Substitutions in a minibinder against a putative RNA-binding Zn ribbon-like protein

Target, a putative RNA-binding Zn ribbon-like protein from Actinomycetes: MSTPQQLAVVADFLNTLDLRSYVRHGRRHHGGDALITPGDLTRWLVEHHLINHRSRAHLNDLELGQELREALRVAMRLRAGDGVPGPDLFEVNGALERLPLRVACDSDGTPGLVPEADGVPGALALVAAAAVRAQWSGSWARLKECAAEDCRWVFYDSSRNGGGRWCSMEACGNRDKIRTYRARQAA

Starting binder: RRRRRLKRRLRRLRFQYRVRKRFLAFLRRKLADSDGENAEEIREVIAVIKKLIKETSEEIEEVKEELQ

Predicted complex (target, then binder):
Amino acid sequence: MSTPQQLAVVADFLNTLDLRSYVRHGRRHHGGDALITPGDLTRWLVEHHLINHRSRAHLNDLELGQELREALRVAMRLRAGDGVPGPDLFEVNGALERLPLRVACDSDGTPGLVPEADGVPGALALVAAAAVRAQWSGSWARLKECAAEDCRWVFYDSSRNGGGRWCSMEACGNRDKIRTYRARQAA
Amino acid sequence: RRRRRLKRRLRRLRFQYRVRKRFLAFLRRKLADSDGENAEEIREVIAVIKKLIKETSEEIEEVKEELQ
Repeated sequence: MSTPQQLAVVADFLNTLDLRSYVRHGRRHHGGDALITPGDLTRWLVEHHLINHRSRAHLNDLELGQELREALRVAMRLRAGDGVPGPDLFEVNGALERLPLRVACDSDGTPGLVPEADGVPGALALVAAAAVRAQWSGSWARLKECAAEDCRWVFYDSSRNGGGRWCSMEACGNRDKIRTYRARQAA
Repeated sequence: RRRRRLKRRLRRLRFQYRVRKRFLAFLRRKLADSDGENAEEIREVIAVIKKLIKETSEEIEEVKEELQ
């Protein structure tokens, strides 16, 4: 799996949770969770080639996936300075401890990260490993949660200096600036 | 040492509680939009998640008392 594919898998995984709740064109967007049943998680993992079609997620696996998803979102907030370092760091590492990885070589002598567990927990560990590889390549810093409180969509910041804060300036950036202005006026 | 372990355990439990509560809220919204076979599967998951939330809440209270 290439580095762009690793980042895409992580972004796709994180965006299985849709927190968008803003109003657009007179309609309120209501978010959702694409991973509602163990079957949903199984299909997602199969579609992303992380498990074979014989593996099945159980409810414990679904919860583990939801915890990994939240942990990685908290990690992005910590990087952005939006979190509390001690308490949030314990949350992230507490979740990651349940998805252990080990070093192993392939048949070409190339060392890599492999999961300790088989099946669905192993596939979830591969998602965590993809985030690690994204960090090693420098691209993790570009994967961001939209700064708009009513959005939080995970996007890739393709800006020149890596300073992008919103998944869309026209939709989310302007809305967030208006909210911030009103908060200052109310103080 | 024991106090630090309890605080870490409490943080873990609160994290689990937050994730489970959010999941339950989405399940309830999905149930309102579902029918037939999908609704029954969602109800089964809701029942399990409610039980886990209760157990987590009880464990949180136990750890909080030990920290006093």

All structures and binding effects here are computed, not measured.

Step 1. Problem: Q16, in the binder's first helix, grazes target E67 and R98. Would Q16→Y be a predicted step backward? Solution: Yes, a large one. No reliable pose emerges, perhaps because a rigid ring fits poorly beside these charged side chains.

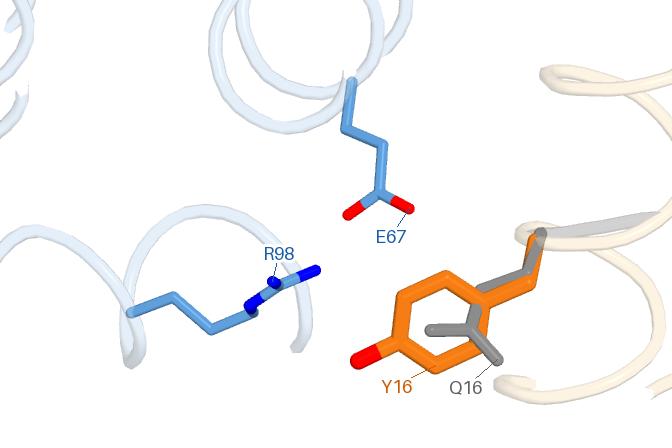
Q16→Y laid onto the parent's pose near target E67 and R98, with the old side chain gray, the new one orange and target residues blue. The close-ups each come from a single predicted structure, whose polar contacts are dashed; the text follows the consensus of the predictions, so the two can differ.

Step 2. Problem: Binder F26, also in helix 1, rests on target loop residues L17, G32 and D33. Does F26→Y enhance predicted binding? Solution: No, it reduces it sharply. The variant has no dependable pose, suggesting little room for the added hydroxyl.

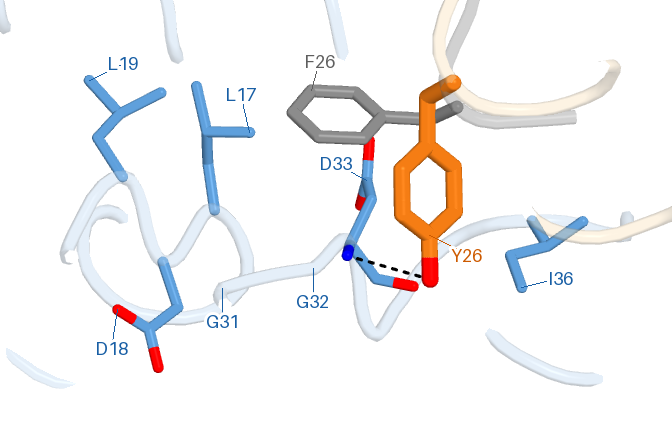
F26→Y beside target L17, G32 and D33.

Step 3. Problem: Up, down or flat: how does F26→V, against the same loops, affect predicted binding? Solution: Flat, so F26 stays. Valine meets target D33 and I36, while binder L27 loses I36. An aromatic ring seems dispensable here.

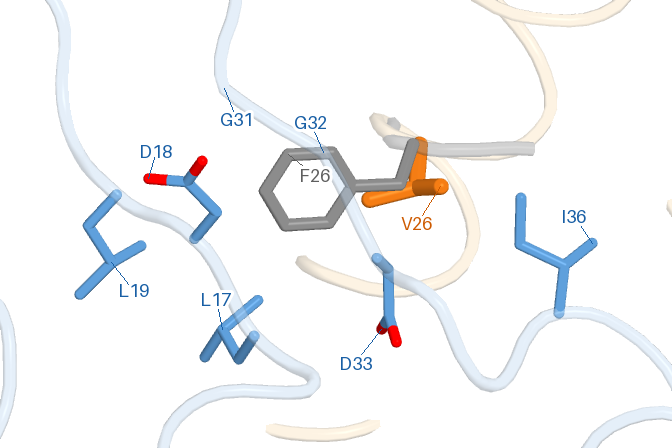
F26→V near target L17, D33 and I36.

Step 4. Problem: L52, in the binder's second helix, only brushes target E63. Give a verdict on L52→A: tighter, looser or the same? Solution: Predicted binding is about the same, and L52 stays. Alanine makes no lasting contact, so the leucine probably contributes little.

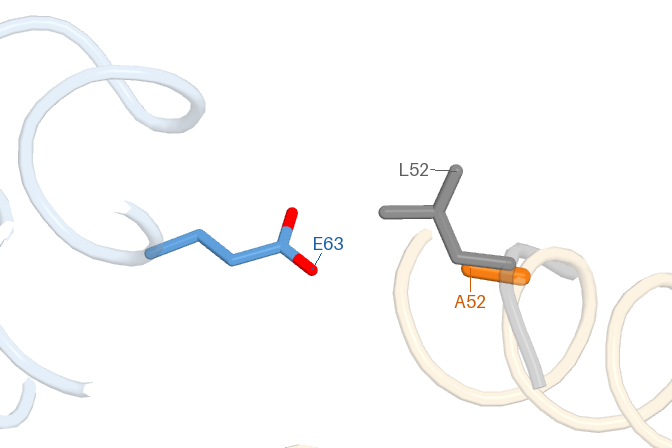
L52→A near target E63.

Step 5. Problem: Binder E41, in helix 2, lies against target loop residue T37. Does E41→Y make the binder stickier in the model? Solution: No, about equally sticky, and it is not kept. The pose is different, however, with tyrosine on target T3, P4, L7 and Y156, so this says little about its fit beside T37.

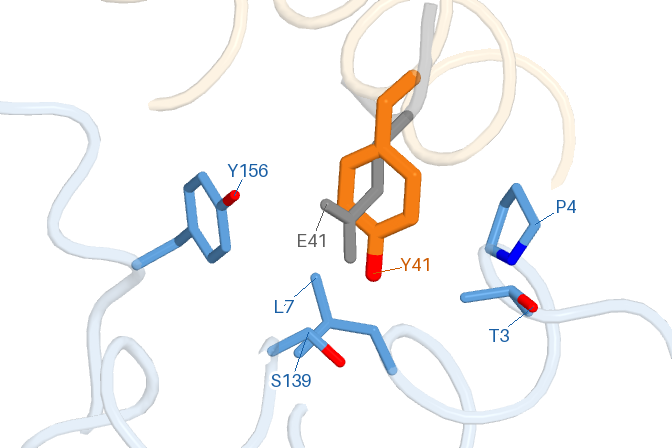
E41→Y near target T3, P4, L7 and Y156, with the old binder laid onto the new pose.

Step 6. Problem: What is the expected outcome of E41→H, again starting from the contact with target T37? Solution: Greatly diminished binding, with no convincing pose. The contacts do not explain why, though neither ring preserves the original arrangement.

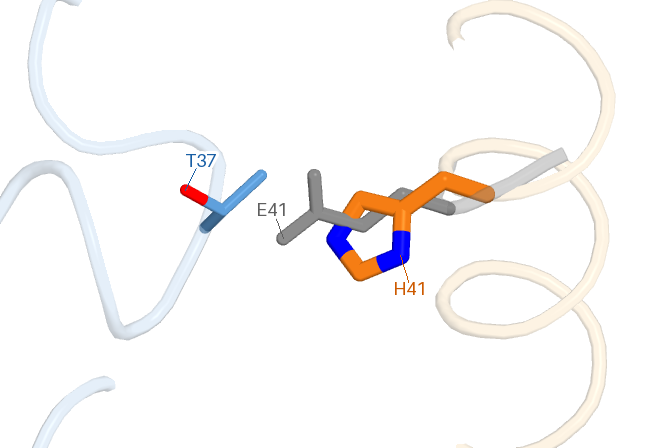
E41→H laid onto the parent's pose near target T37.

Step 7. Problem: Binder R11, early in helix 1, leans on target P87 and F90. Would R11→H be a step backward? Solution: No, a predicted step forward, and the variant becomes the parent sequence. Histidine keeps both partners. A compact, mostly neutral ring may suit this nonpolar patch better than a long, charged chain.

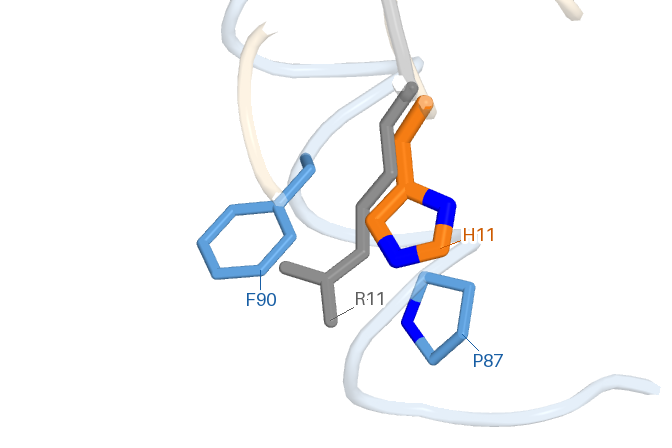
R11→H against target P87 and F90.

Step 8. Problem: Binder R18, in helix 1, forms salt bridges with target E70 and E91. Does R18→K enhance computed binding? Solution: No, it reduces it greatly. Lysine keeps both bridges and lies against E70, but binder F15 loses target A95. Charge alone seems insufficient; arginine's broad tip may hold the two carboxylates in a better geometry.

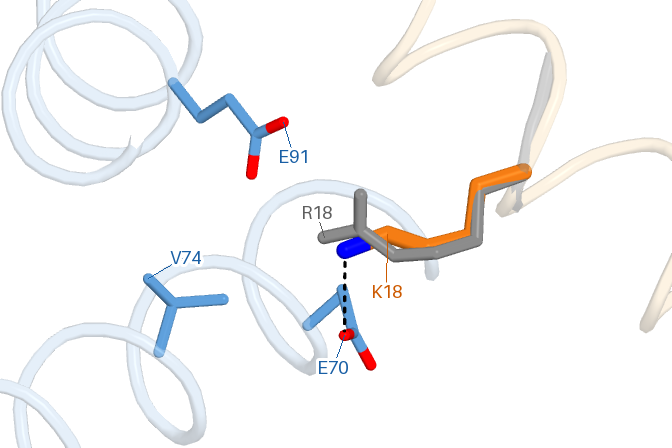
R18→K near target E70, V74 and E91.

Step 9. Problem: Binder L27, late in helix 1, sits against target I36. Does L27→I send predicted binding up, down or nowhere? Solution: Down. Isoleucine still touches I36, while binder R12 comes close to the like-charged target R98. Branching near the backbone may nudge the helix, but the contacts leave the cause unclear.

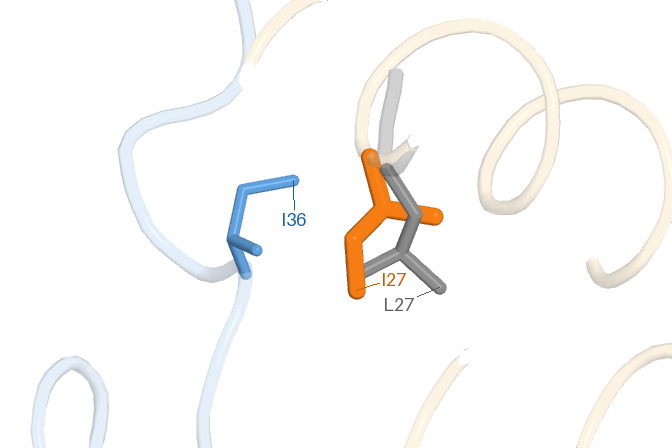
L27→I against target I36.

Step 10. Problem: Binder N38, in helix 2, has no stable partner on the target. Is N38→Y predicted to bind tighter, looser or the same? Solution: Tighter, and it joins the parent sequence. Tyrosine covers target T37 and D40 and hydrogen-bonds to D40, while binder E41 and I42 settle on target T37 and I36, respectively. Its reach probably anchors this end of the helix.

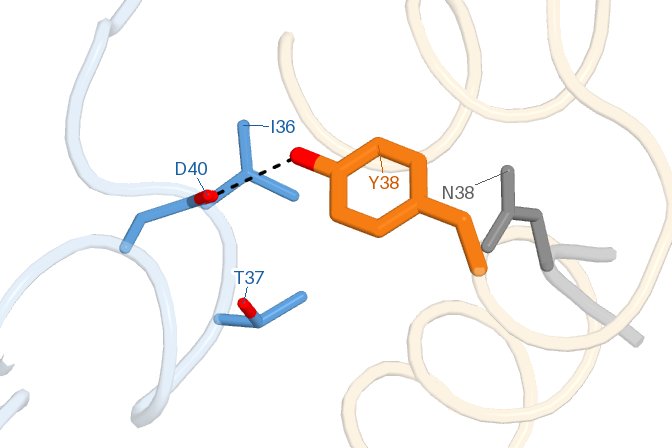
N38→Y beside target I36, T37 and D40.

Step 11. Problem: Binder R20, in helix 1, makes a salt bridge with target E63. Does R20→Y make the modelled binder stickier? Solution: No, far less sticky. No trustworthy pose remains, plausibly because a bulky neutral ring cannot replace the charge pair.

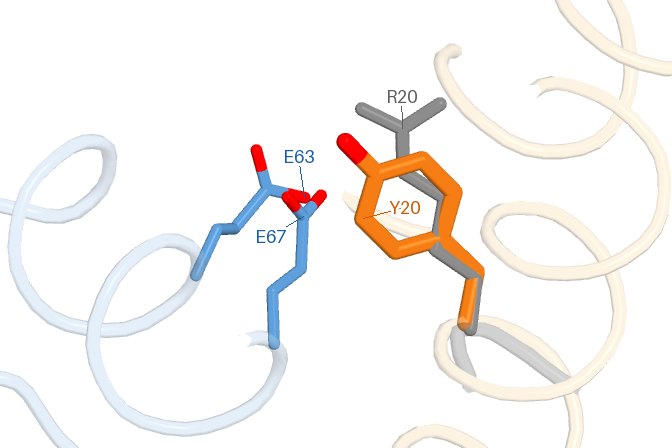
R20→Y laid onto the parent's pose near target E63 and E67.

Step 12. Problem: Binder V45, in helix 2, lightly touches target I36, P38 and L59. What is the expected outcome of V45→N? Solution: Much diminished binding, without a credible pose. A polar amide probably suits these hydrophobic neighbours poorly, and it may also weaken the helix.

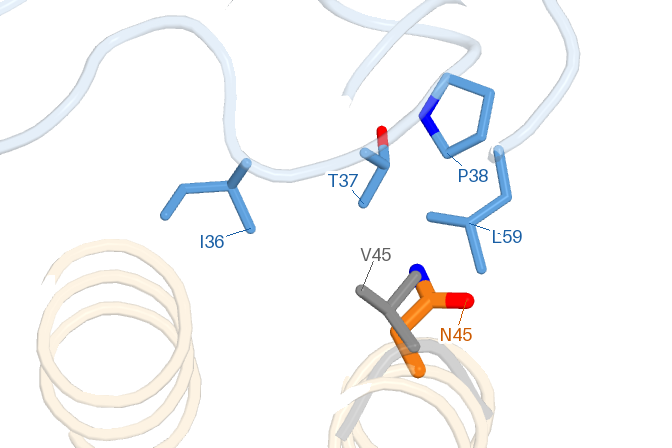
V45→N laid onto the parent's pose near target I36, P38 and L59.

Step 13. Problem: Binder I49, in helix 2, skims target E63. Would I49→K set the binder back? Solution: No, predicted binding improves, and the parent sequence takes K49. Lysine forms a salt bridge with E63 and a hydrogen bond to target Q66, likely matching this polar surface better. Binder R12 also gains target G94, and binder F23 gains target D33.

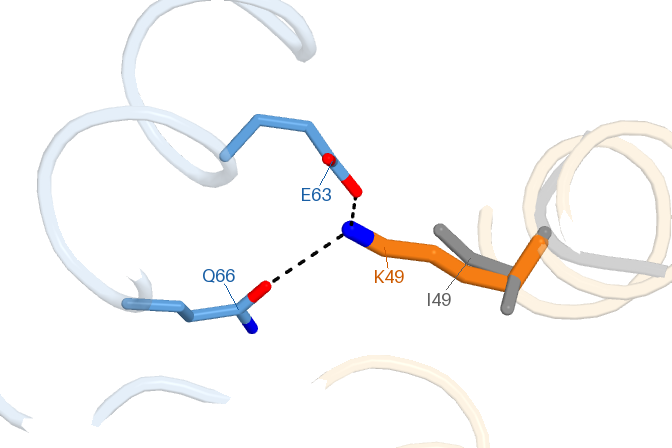
I49→K beside target E63 and Q66.

Step 14. Problem: Binder R8, early in helix 1, rests on target F90. Does R8→K enhance predicted binding? Solution: No, it is essentially unaltered, so R8 stays. Lysine also lies on F90, suggesting that either long, positive side chain serves.

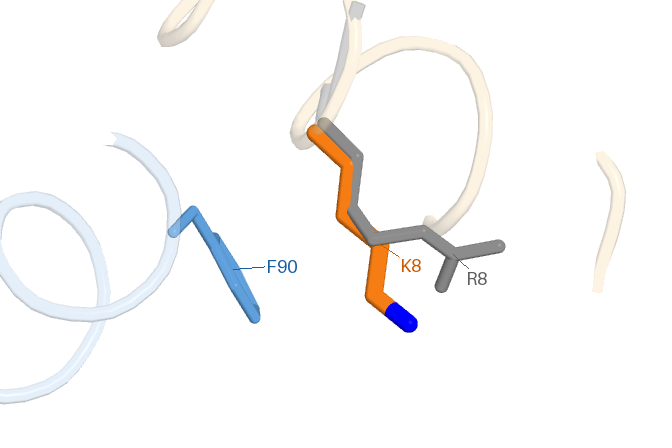
R8→K against target F90.

Step 15. Problem: Binder F23, in helix 1, contacts target D33, I36, L62 and Q66. Binder F26 meets target L17, G32 and D33, and binder I42, in helix 2, meets target I36. Up, down or flat for F23→E + F26→W + I42→Y? Solution: Far down, by prediction. Binder E23 sits near the like-charged target D33, tryptophan adds target G31, and tyrosine moves to target T37. The pose shifts, and binder R8, H11 and R12 lose target F90, P87 and E67, respectively. Putting an acid in a largely hydrophobic site is a plausible cause, but no substitution is isolated.

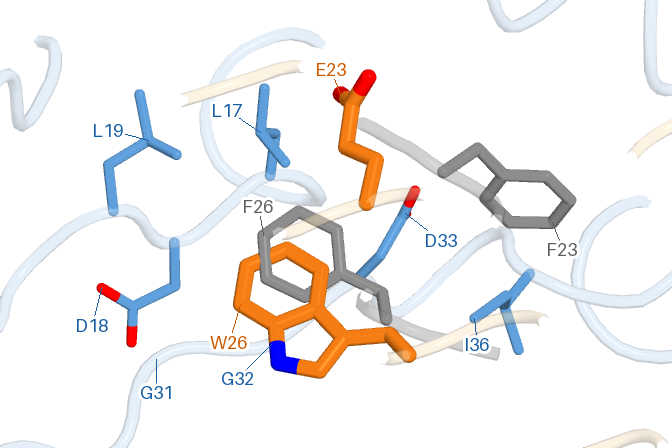
F23→E + F26→W near target L17, G31, G32, D33 and I36.

Step 16. Problem: Binder L27 still rests on target I36. Give a verdict on L27→N: tighter, looser or the same? Solution: About the same in the prediction, and L27 stays. Asparagine hardly reaches I36. Binder F23 trades target I36 and L62 for L17, and binder V19 gains target E67. Binder R18 loses its bridge to target E70, and binder R22 nears target R77, a like charge. These shifts do not explain why asparagine is tolerated when isoleucine is not.

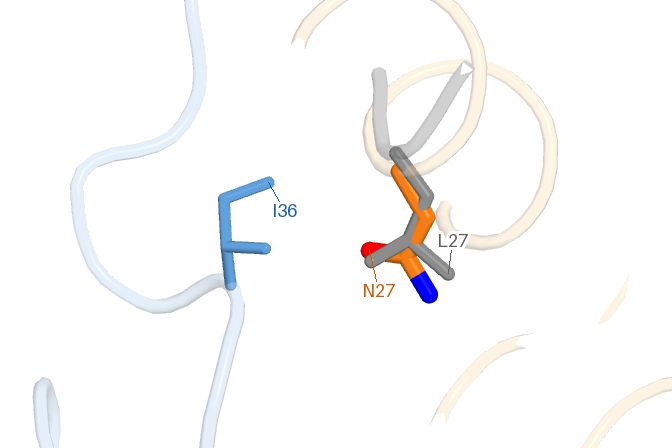
L27→N near target I36.

Step 17. Problem: Binder R12, in helix 1, bridges to target E67 and touches G94, close to the positive R98. Binder Q16 hydrogen-bonds to target E67, and binder K49 engages target E63 and Q66. Does R12→F + Q16→R + K49→M make the binder stickier? Solution: No, it is predicted to be about equally sticky, and the parent sequence stands. Phenylalanine lies on target G94, A95 and R98. The new arginine bridges to E67 but also nears R98, and methionine only grazes E63. Binder R29 gains a hydrogen bond to the target G31 backbone, while binder F23 and V45 lose target D33 and L59. Gains and losses may cancel.

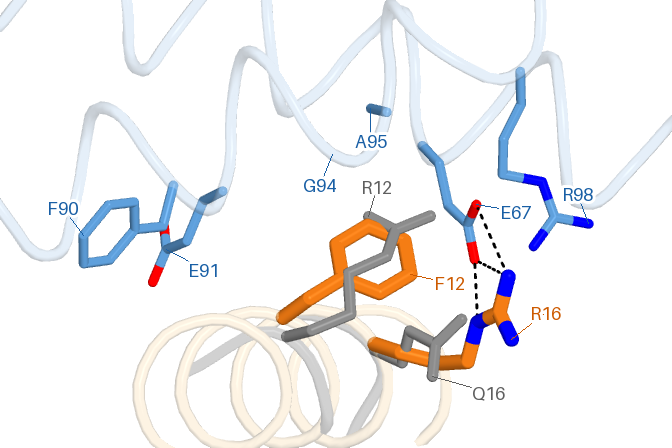
R12→F + Q16→R near target E67, G94, A95 and R98.

Step 18. Problem: Binder R12 again sits by target E67, G94 and R98, binder F26 covers target L17, G32 and D33, and binder E41 now just brushes target T37. What is the expected outcome of R12→F + F26→I + E41→D? Solution: Probably improved binding, and all three are kept. Phenylalanine spreads over target E91, G94, A95 and R98, isoleucine keeps only D33, and aspartate still brushes T37. Binder Y38 gains target I36, while binder V48 loses target L59. Replacing a repelled charge with a flat ring may help, but the credit cannot be divided.

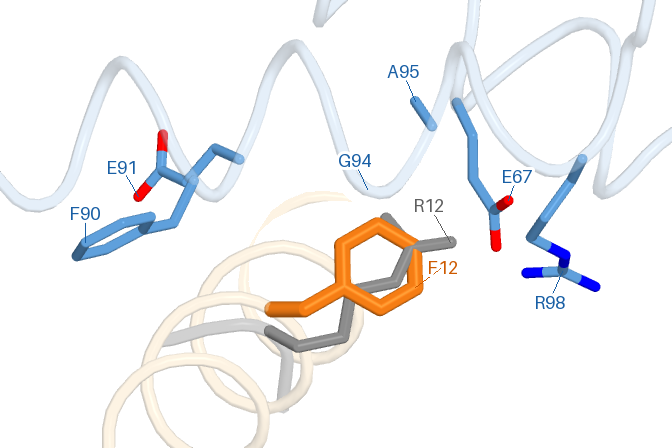
R12→F near target E91, G94, A95 and R98.

The best design carries R11→H + R12→F + F26→I + N38→Y + E41→D + I49→K and is predicted to bind far better than the start: RRRRRLKRRLHFLRFQYRVRKRFLAILRRKLADSDGEYAEDIREVIAVKKKLIKETSEEIEEVKEELQ

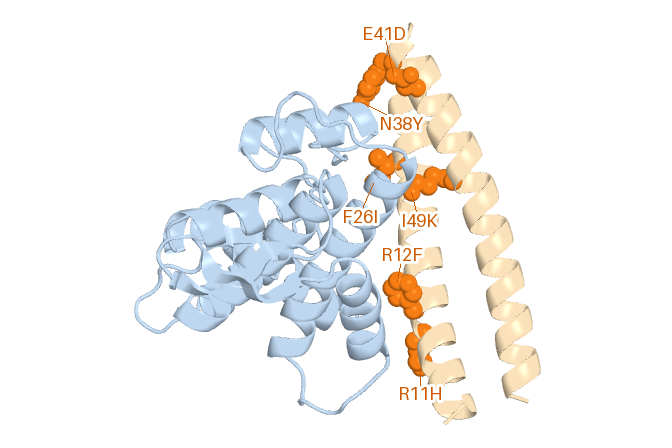
The final complex, with the target pale blue, the binder pale orange and side chains that differ from the start as orange spheres.

The predictions favor a binder that offers positive charges to the target's acidic helical face. Binder R18 pairs with target E70 and E91, binder R22 with E70, and binder R20 and K49 with E63. Position 18 needs arginine specifically, whereas position 8 accepts arginine or lysine against target F90.

Rings and nonpolar side chains carry much of the rest. On the binder, histidine is favored at 11, against target P87 and F90, and tyrosine at 38, where it hydrogen-bonds to target D40. Binder F15 and V19 lie by target E70, F23 and I42 by target I36, and V45 by target L59. Binder F12, over target G94 and A95, is part of the best design but is never tested alone. Position 26 tolerates a smaller hydrophobic residue, and position 52 tolerates alanine.

The predictions disfavor tyrosine at binder positions 16, 20 and 26, isoleucine at 27, asparagine at 45 and rings at 41, which change or lose the pose. Less certainly, they argue against an acid at 23, beside target D33.